# Nanobody substitutions against a viral ribonucleoside-diphosphate reductase

The target is a ribonucleoside-diphosphate reductase from a viral metagenome, possibly just one domain of it.

Target sequence: MDALPRERLPHTREGVTRKLCLAGHEAYVTVNAYPDGRVGEMFMTLVGESGTEAQMYANAALQAASIALQYGAPLRSFVEHWRGTHADVCGFTGDTAMPSATGMLDLLAQWLQREWPEQASGASLPPPEREDNDGQSTD

Starting nanobody, numbered sequentially along the chain: QVQLQESGGGLVQPGGSLRLSCAASGFTISTATLRWYRQAPGEEREFVAFIQSVRGRINYADSVKGRFTISRDNGKNTLYLQMNSLKPEDTAVYFCVADVYYRPPSWGQGTQVTVSS

Co-folded model of the target and the binder:
Amino acid sequence: MDALPRERLPHTREGVTRKLCLAGHEAYVTVNAYPDGRVGEMFMTLVGESGTEAQMYANAALQAASIALQYGAPLRSFVEHWRGTHADVCGFTGDTAMPSATGMLDLLAQWLQREWPEQASGASLPPPEREDNDGQSTD
Amino acid sequence: QVQLQESGGGLVQPGGSLRLSCAASGFTISTATLRWYRQAPGEEREFVAFIQSVRGRINYADSVKGRFTISRDNGKNTLYLQMNSLKPEDTAVYFCVADVYYRPPSWGQGTQVTVSS
Repeated sequence: MDALPRERLPHTREGVTRKLCLAGHEAYVTVNAYPDGRVGEMFMTLVGESGTEAQMYANAALQAASIALQYGAPLRSFVEHWRGTHADVCGFTGDTAMPSATGMLDLLAQWLQREWPEQASGASLPPPEREDNDGQSTD
Repeated sequence: QVQLQESGGGLVQPGGSLRLSCAASGFTISTATLRWYRQAPGEEREFVAFIQSVRGRINYADSVKGRFTISRDNGKNTLYLQMNSLKPEDTAVYFCVADVYYRPPSWGQGTQVTVSS
């Protein structure tokens, strides 16, 4: 079975670095895109966490997500999984557009939804509008 | 329903200019990420330029950078591609593409651009 080939980003990359704040903790997220605007890699640095297990797991998670994106996985899959994840660092962000989060990955997911809404779409679909129940209208 | 209609293609000499338009209906173009692609005979479709829905970020393929300018007019609900310093290798059918939140991408039917002496 042939796997899809990995599409690596070019040597010079366009992207955004965003500071995220949550309950007095800070992180810097860098997101790089292919020339056509598809998100192709992400990095996250937790401020003051150099050499910690928290930073190690953040590195591992974002590296795995980046590799998956380069193999064709949709950004939506990661956003859906990260939204609502709960950690001990949770609460207010100081950002009116994303006022609270249940953890740093939840905040990252919220930000991705705001910055790349088409690629991150479907983190949750609205429930289908309920039609009138035709099986119950008799007599 | 999303509809896209390209116009402004034609025959032009090398070094000339054309302005392509893509009129949109069924959505507000400021809420969509918009792209131009092109396809020459016997070749795969090639990315040309995009303008992102959020913050209006813009990028171009290396082959057109400095010569082409993507823009939009939200009042006319229209996407543009200004093509300057045209070369024979720019000859292709040009498509506009709209990527709208919670919808599959929509493609126009294309407009032919021919650069020939």

All structures and binding effects described here come from computation, not from measurement.

## CDR2 and neighboring CDR1

The first mutant is Gln52Tyr, in the nanobody's CDR2, where glutamine hydrogen-bonds to the backbone of target Glu115. It ranks about level with the starting design, which stays in place. The tyrosine lies against target Gly37 and Trp116, hydrogen-bonding to the backbone of the former and to the latter as well. The nanobody also moves, and its Tyr102 loses a hydrogen bond to the backbone of target Gly122. The gains and losses may simply cancel.

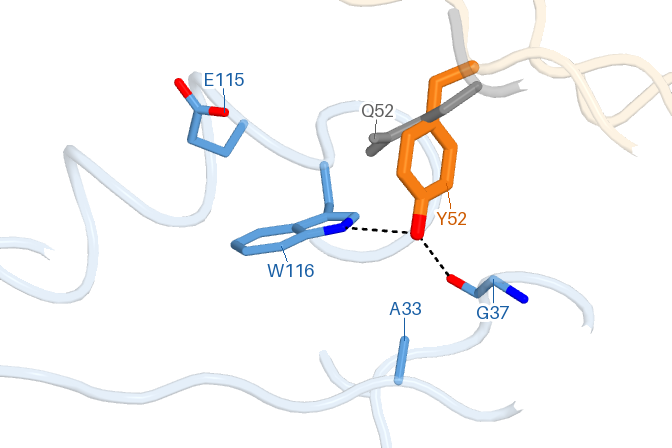
Gln52Tyr near target Ala33, Gly37, Glu115 and Trp116, with the old side chain in gray, the new one in orange and target residues in blue. Dashes in these pictures mark polar contacts in a single prediction; the discussion ignores those that don't recur across predictions.

Ser53Asn changes the next CDR2 residue, a serine that hydrogen-bonds to Glu118 in a target helix. The mutant ranks far lower, and its placement on the target is too uncertain to read contacts from. Asparagine can also donate hydrogen bonds, but its longer side chain may not fit where a small hydroxyl meets the carboxylate.

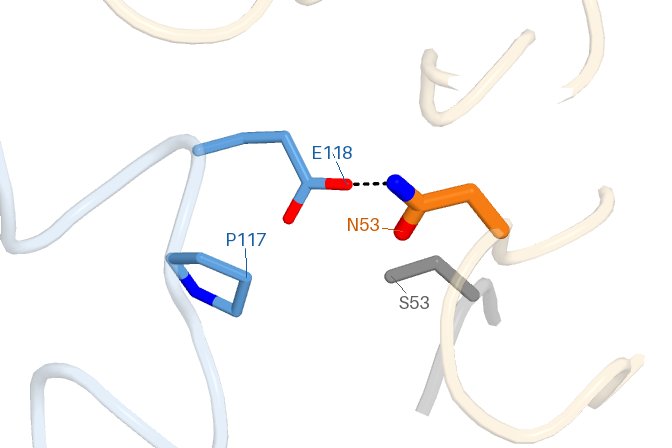
Ser53Asn beside target Pro117 and Glu118.

Thr33Ile and Phe50Ser come together. Thr33, in CDR1, hydrogen-bonds to target Glu118 through both backbone and side chain, while Phe50, in CDR2, rests against the target loop of Pro35, Asp36 and Gly37. This pair ranks far below the starting design, with no reliable model of the complex. Isoleucine lacks threonine's hydroxyl and serine lacks phenylalanine's broad ring, so either could be responsible.

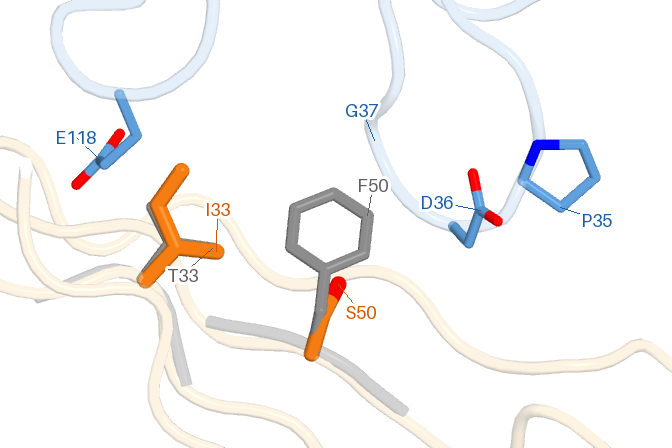
Thr33Ile and Phe50Ser laid onto the earlier design's pose, with target Pro35, Asp36, Gly37 and Glu118.

## Around the target's Pro35 loop

Asn59Trp replaces a CDR2 asparagine that hydrogen-bonds to the backbone of target Pro35. The ranking falls sharply, and the prediction settles on no trustworthy arrangement. A bulky indole probably cannot reproduce the small amide's bond and may crowd the loop.

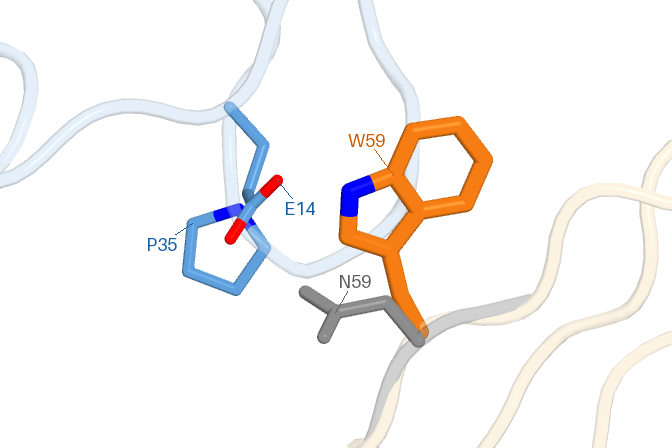
Asn59Trp laid onto the earlier design's pose, near target Glu14 and Pro35.

Phe50Tyr adds a hydroxyl to the ring that covers target Pro35, Asp36 and Gly37. It ranks higher and becomes the best design so far. Tyrosine covers the same residues, but the nanobody settles differently: its Arg35 and Pro105 now reach target Leu125, its Glu44 comes near the similarly charged target Glu129, and its Tyr102 leaves target Gly122. The hydroxyl shows no hydrogen bond to the target, so the gain may come from the adjusted fit, though the contacts do not settle this.

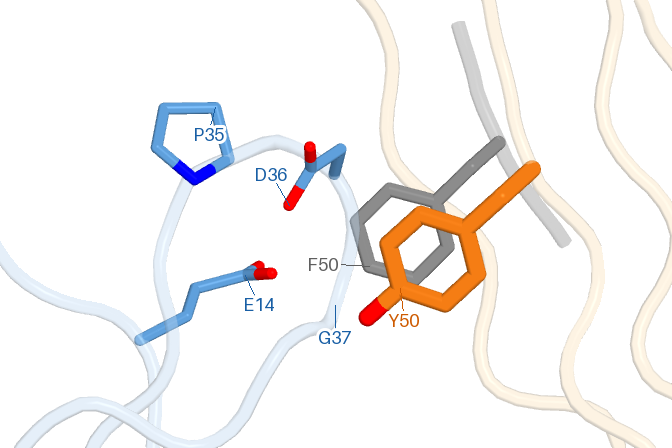
Phe50Tyr with target Glu14, Pro35, Asp36 and Gly37.

Arg35Lys keeps the positive charge of a CDR1 arginine that hydrogen-bonds to the backbone of target Asp36 and leans on target Leu125. The mutant ranks lower than the best design so far and is dropped. Lysine only grazes Asp36. As the nanobody repositions, its Tyr50 loses target Pro35, its Tyr102 replaces its Pro105 against target Leu125, and its Glu44 moves away from target Glu129. Charge alone seems insufficient here; the reach and hydrogen-bonding geometry of arginine's guanidinium group probably matter.

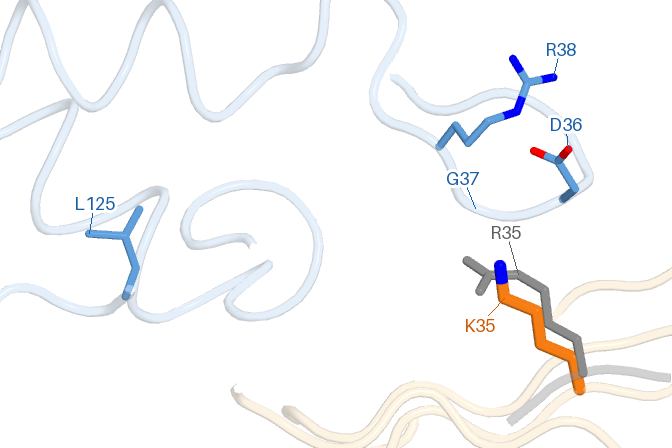
Arg35Lys with target Asp36, Gly37, Arg38 and Leu125.

## Around the target's Glu115, Pro117 and Glu118

Asp99Gly removes a CDR3 side chain that sits against target Glu118 and Leu125. It ranks much lower, and no dependable binding geometry emerges. Although aspartate beside glutamate looks unfavorable on charge alone, glycine gives up the packing and may also loosen the base of CDR3.

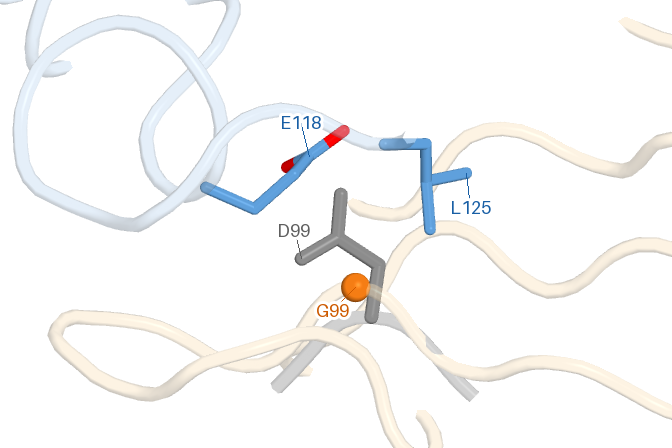
Asp99Gly near target Glu118 and Leu125.

In Val54Glu, the residue replaced is a CDR2 valine nestled against target Glu115 and Pro117. The result ranks far beneath the best design so far, with the nanobody's position unresolved. A compact nonpolar side chain likely suits the proline ring better than a long charged one, and the target's Glu115 may repel the new carboxylate.

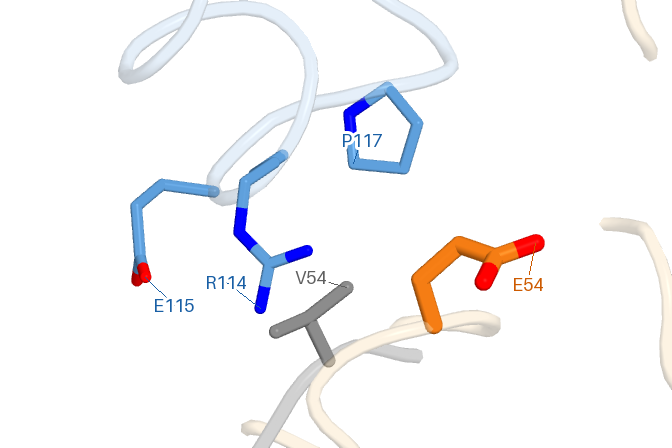
Val54Glu with target Arg114, Glu115 and Pro117.

Tyr101Lys changes a CDR3 tyrosine that lies along target Pro117 and Ser121. This mutant ranks higher, so Lys101 joins Tyr50 in the best design so far. Lysine touches the same target residues, while a change in seating takes the nanobody's Arg35 off target Leu125. The lysine's hydrocarbon stem apparently does the packing well enough, and its charge may suit the acidic surface near target Glu118, although no salt bridge appears.

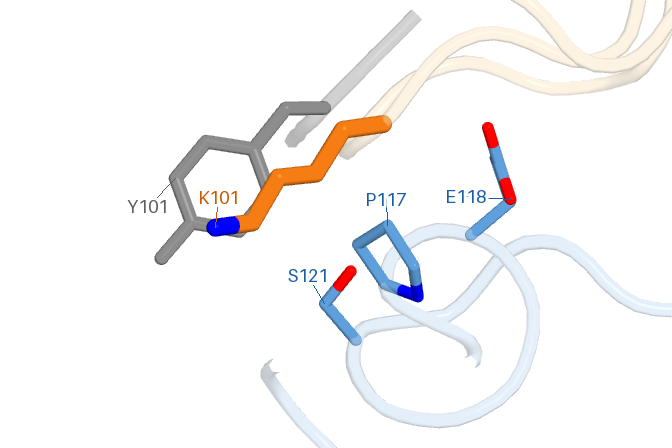
Tyr101Lys with target Pro117, Glu118 and Ser121.

The next mutant combines Thr33His with Val54Gln, altering the threonine bonded to target Glu118 and the valine against target Glu115 and Pro117. It ranks far lower and yields no credible docked structure. Both replacements are larger, so histidine could disrupt the hydrogen bonding and glutamine the nonpolar fit. Their separate effects cannot be told apart.

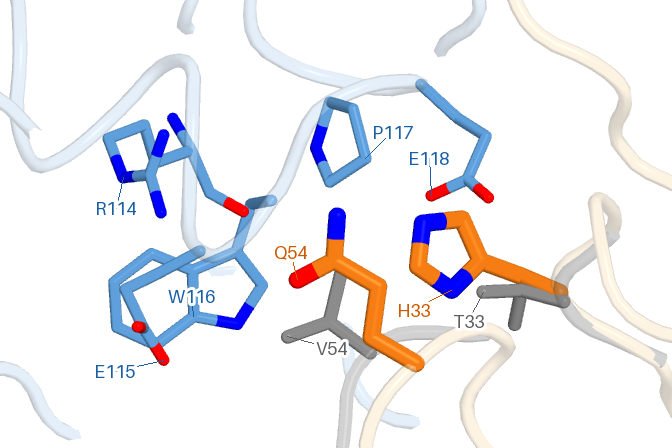
Thr33His and Val54Gln laid onto the earlier design's pose, with target Arg114, Glu115, Trp116, Pro117 and Glu118.

## CDR3 and the target's Asp36

Pro104Leu alters a CDR3 proline with no consistent contact on the target. The ranking is essentially unchanged, and the proline is kept. Leucine finds no lasting partner either, despite some movement of the nanobody, which suggests this position lies outside the working interface.

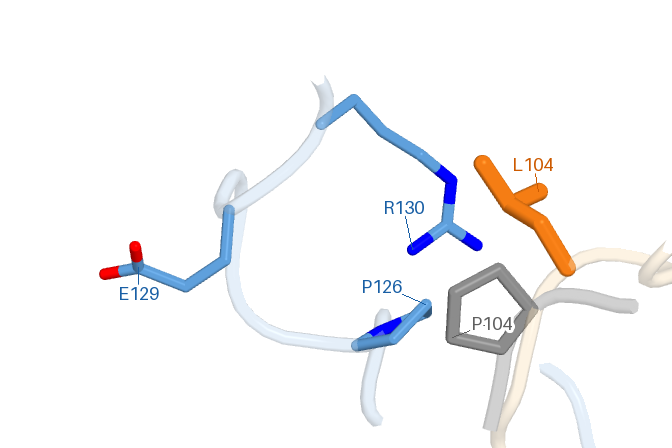
Pro104Leu with target Pro126, Glu129 and Arg130.

Arg35Ser shortens the CDR1 residue that hydrogen-bonds to the backbone of target Asp36. This mutant ranks far lower, and the model cannot place it with confidence. Serine is presumably too short to reach the loop. Together with the milder loss from lysine, this suggests that a long cationic side chain helps and that arginine fills the role best of those tried.

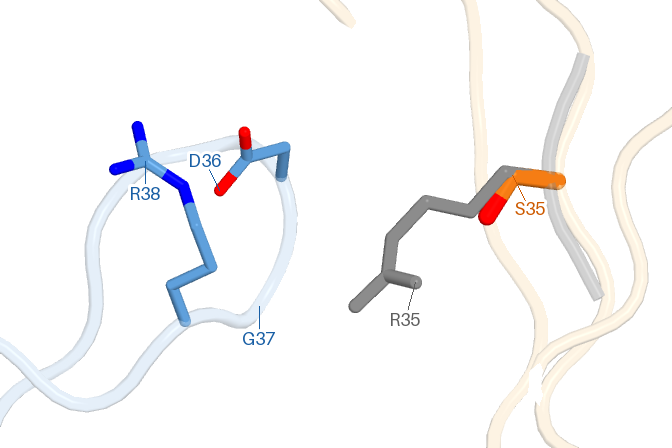
Arg35Ser laid onto the earlier design's pose, with target Asp36, Gly37 and Arg38.

## CDR2 around the target's Glu115, and CDR3

Arg57Phe puts an aromatic ring in place of a CDR2 arginine that forms a salt bridge with target Glu115. It ranks lower and is not kept. Phenylalanine meets Val16 on a target strand, and in the altered complex the nanobody's Arg55 no longer presses against target Glu115, nor its Lys101 against target Ser121. The new hydrophobic contact apparently does not repay the lost charge pair and packing.

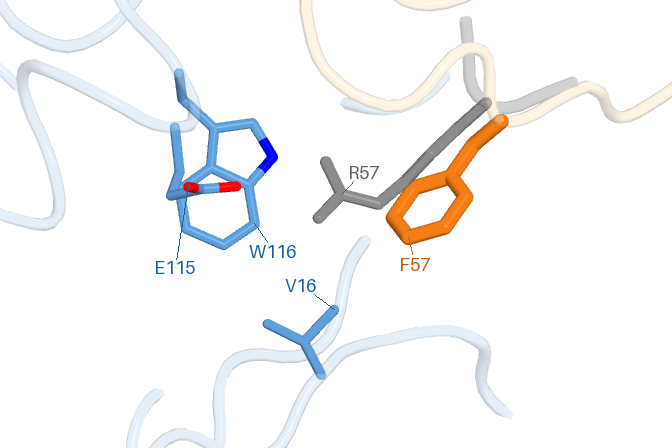
Arg57Phe with target Val16, Glu115 and Trp116.

Val54Lys returns to the valine that touches target Glu115 and Pro117. Against the best design so far, it ranks lower. With the nanobody displaced, lysine still lies against Glu115 but loses Pro117 and brings its positive charge near target Arg114. Since glutamate also ranks lower here, neither charge seems to replace valine's compact nonpolar fit, perhaps because the target presents both an acid and a base nearby.

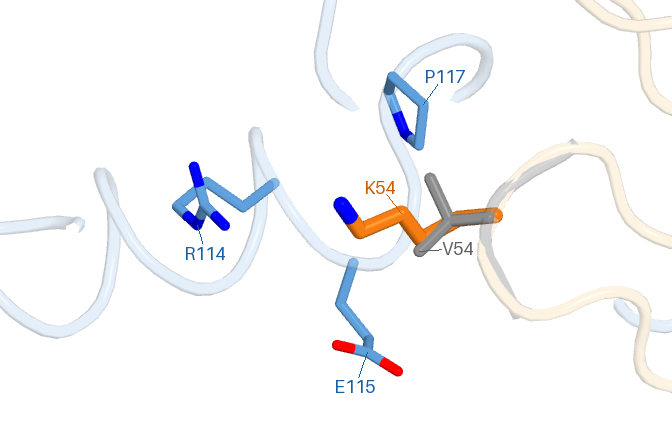
Val54Lys with target Arg114, Glu115 and Pro117.

Gln52Ser arrives with Val100Leu. The CDR2 glutamine hydrogen-bonds to the backbone of target Glu115, and the CDR3 valine only brushes target Glu118 and Ala123. The pair ranks higher, and both substitutions enter the best design so far. Serine makes no persistent target contact, leucine just skims Glu118, and the nanobody's Arg55 loses its packing against target Glu115 as the complex readjusts. These contacts do not explain the gain, and neither substitution can be credited alone. Like Gln52Tyr, the mutant does suggest that the glutamine's hydrogen bond is dispensable.

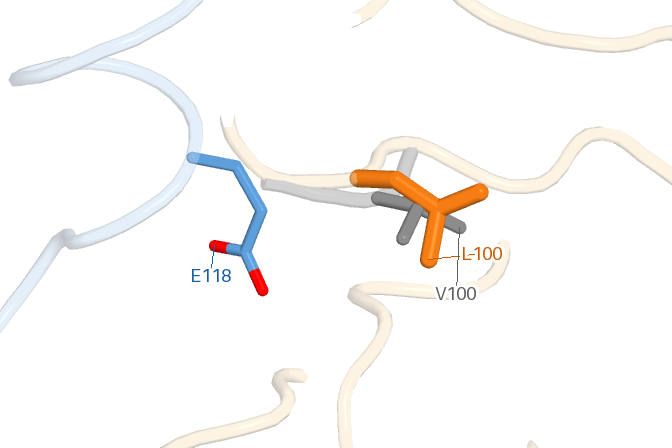
Val100Leu near target Glu118.

## CDR3 beside the target's Ser121

Tyr102Phe removes the hydroxyl from a CDR3 tyrosine that now rests on target Ser121. The mutant ranks about the same, and tyrosine stays. Phenylalanine keeps the Ser121 contact, so the hydroxyl appears to contribute little in this arrangement.

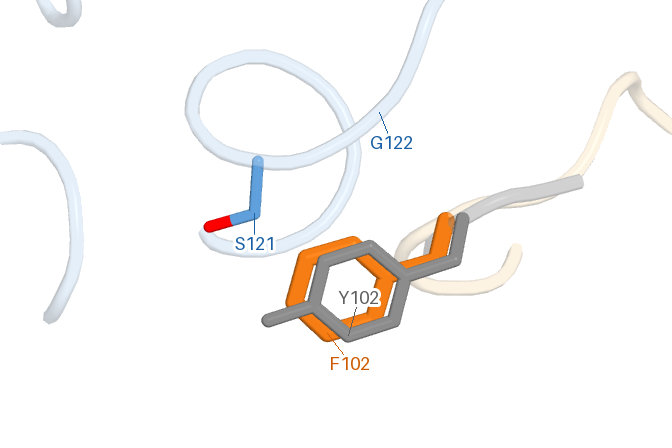
Tyr102Phe with target Ser121 and Gly122.

Tyr102Asp exchanges the same ring, still against target Ser121, for a short acidic side chain. It too ranks on a par with the best design so far and is not adopted. Aspartate makes only glancing contact with Ser121, which suggests that the ring itself adds little to predicted binding.

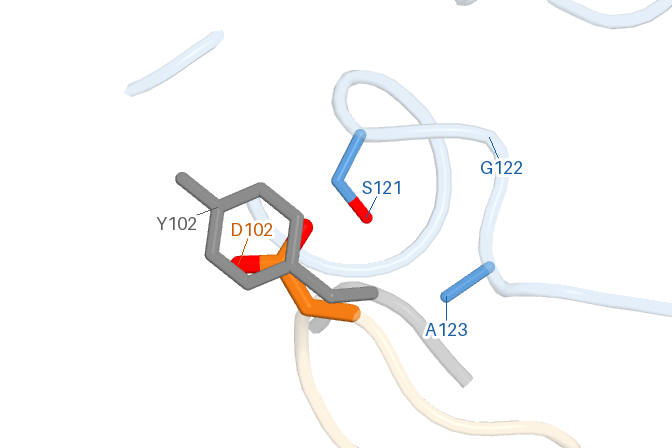
Tyr102Asp with target Ser121, Gly122 and Ala123.

## The resulting design

The best design overall carries Phe50Tyr, Gln52Ser, Val100Leu and Tyr101Lys. It ranks far higher than the starting nanobody, and its interface is predicted with confidence.

Final sequence: QVQLQESGGGLVQPGGSLRLSCAASGFTISTATLRWYRQAPGEEREFVAYISSVRGRINYADSVKGRFTISRDNGKNTLYLQMNSLKPEDTAVYFCVADLKYRPPSWGQGTQVTVSS

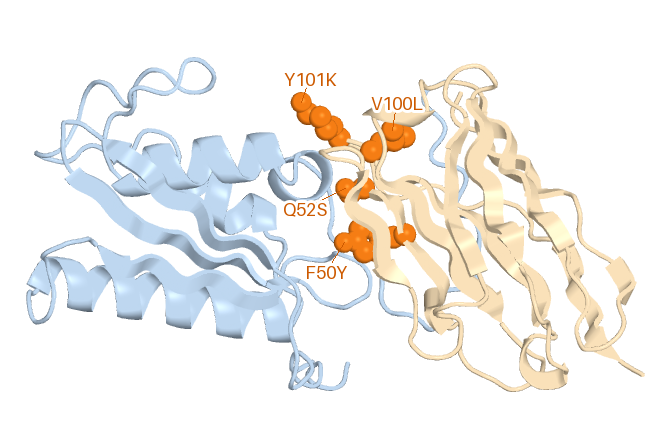
The whole final complex, with the target in pale blue, the nanobody in pale orange and the side chains that differ from the start as orange spheres.

## What this target wants from a binder

The predictions favor a binder that holds both the target's Pro35–Gly37 loop and its helical patch around Glu115, Pro117 and Glu118. At the loop, they favor aromatic cover, with tyrosine ranking above phenylalanine at nanobody position 50, along with hydrogen bonds to the target backbone from the long Arg35 and the compact Asn59. The nanobody's framework Phe47 also covers this loop, though it is never varied.

At the helical patch, the modelled interface pairs target Glu118 with small hydroxyl-bearing residues, the nanobody's Ser53 and Thr33, the latter changed only alongside other substitutions. The nanobody's Asp99 sits against the same glutamate and ranks far above glycine. Target Glu115 takes salt bridges from the nanobody's Arg57 and its untested Arg55, which also lies near the positive charge of target Arg18. Target Pro117 is best served by compact, nonpolar valine at nanobody position 54, with lysine preferred to tyrosine at 101. Ser52 and Leu100 are favored as a pair, for reasons the contacts leave open, while nanobody positions 102 and 104 tolerate the changes tried.

The predictions argue against enlarging nanobody residues 53 or 59, charging 54, shortening Arg35, stripping the side chain from 99, or trading the salt bridge at 57 for a hydrophobic contact. They reward keeping these close-fitting interactions more than adding new contacts around them.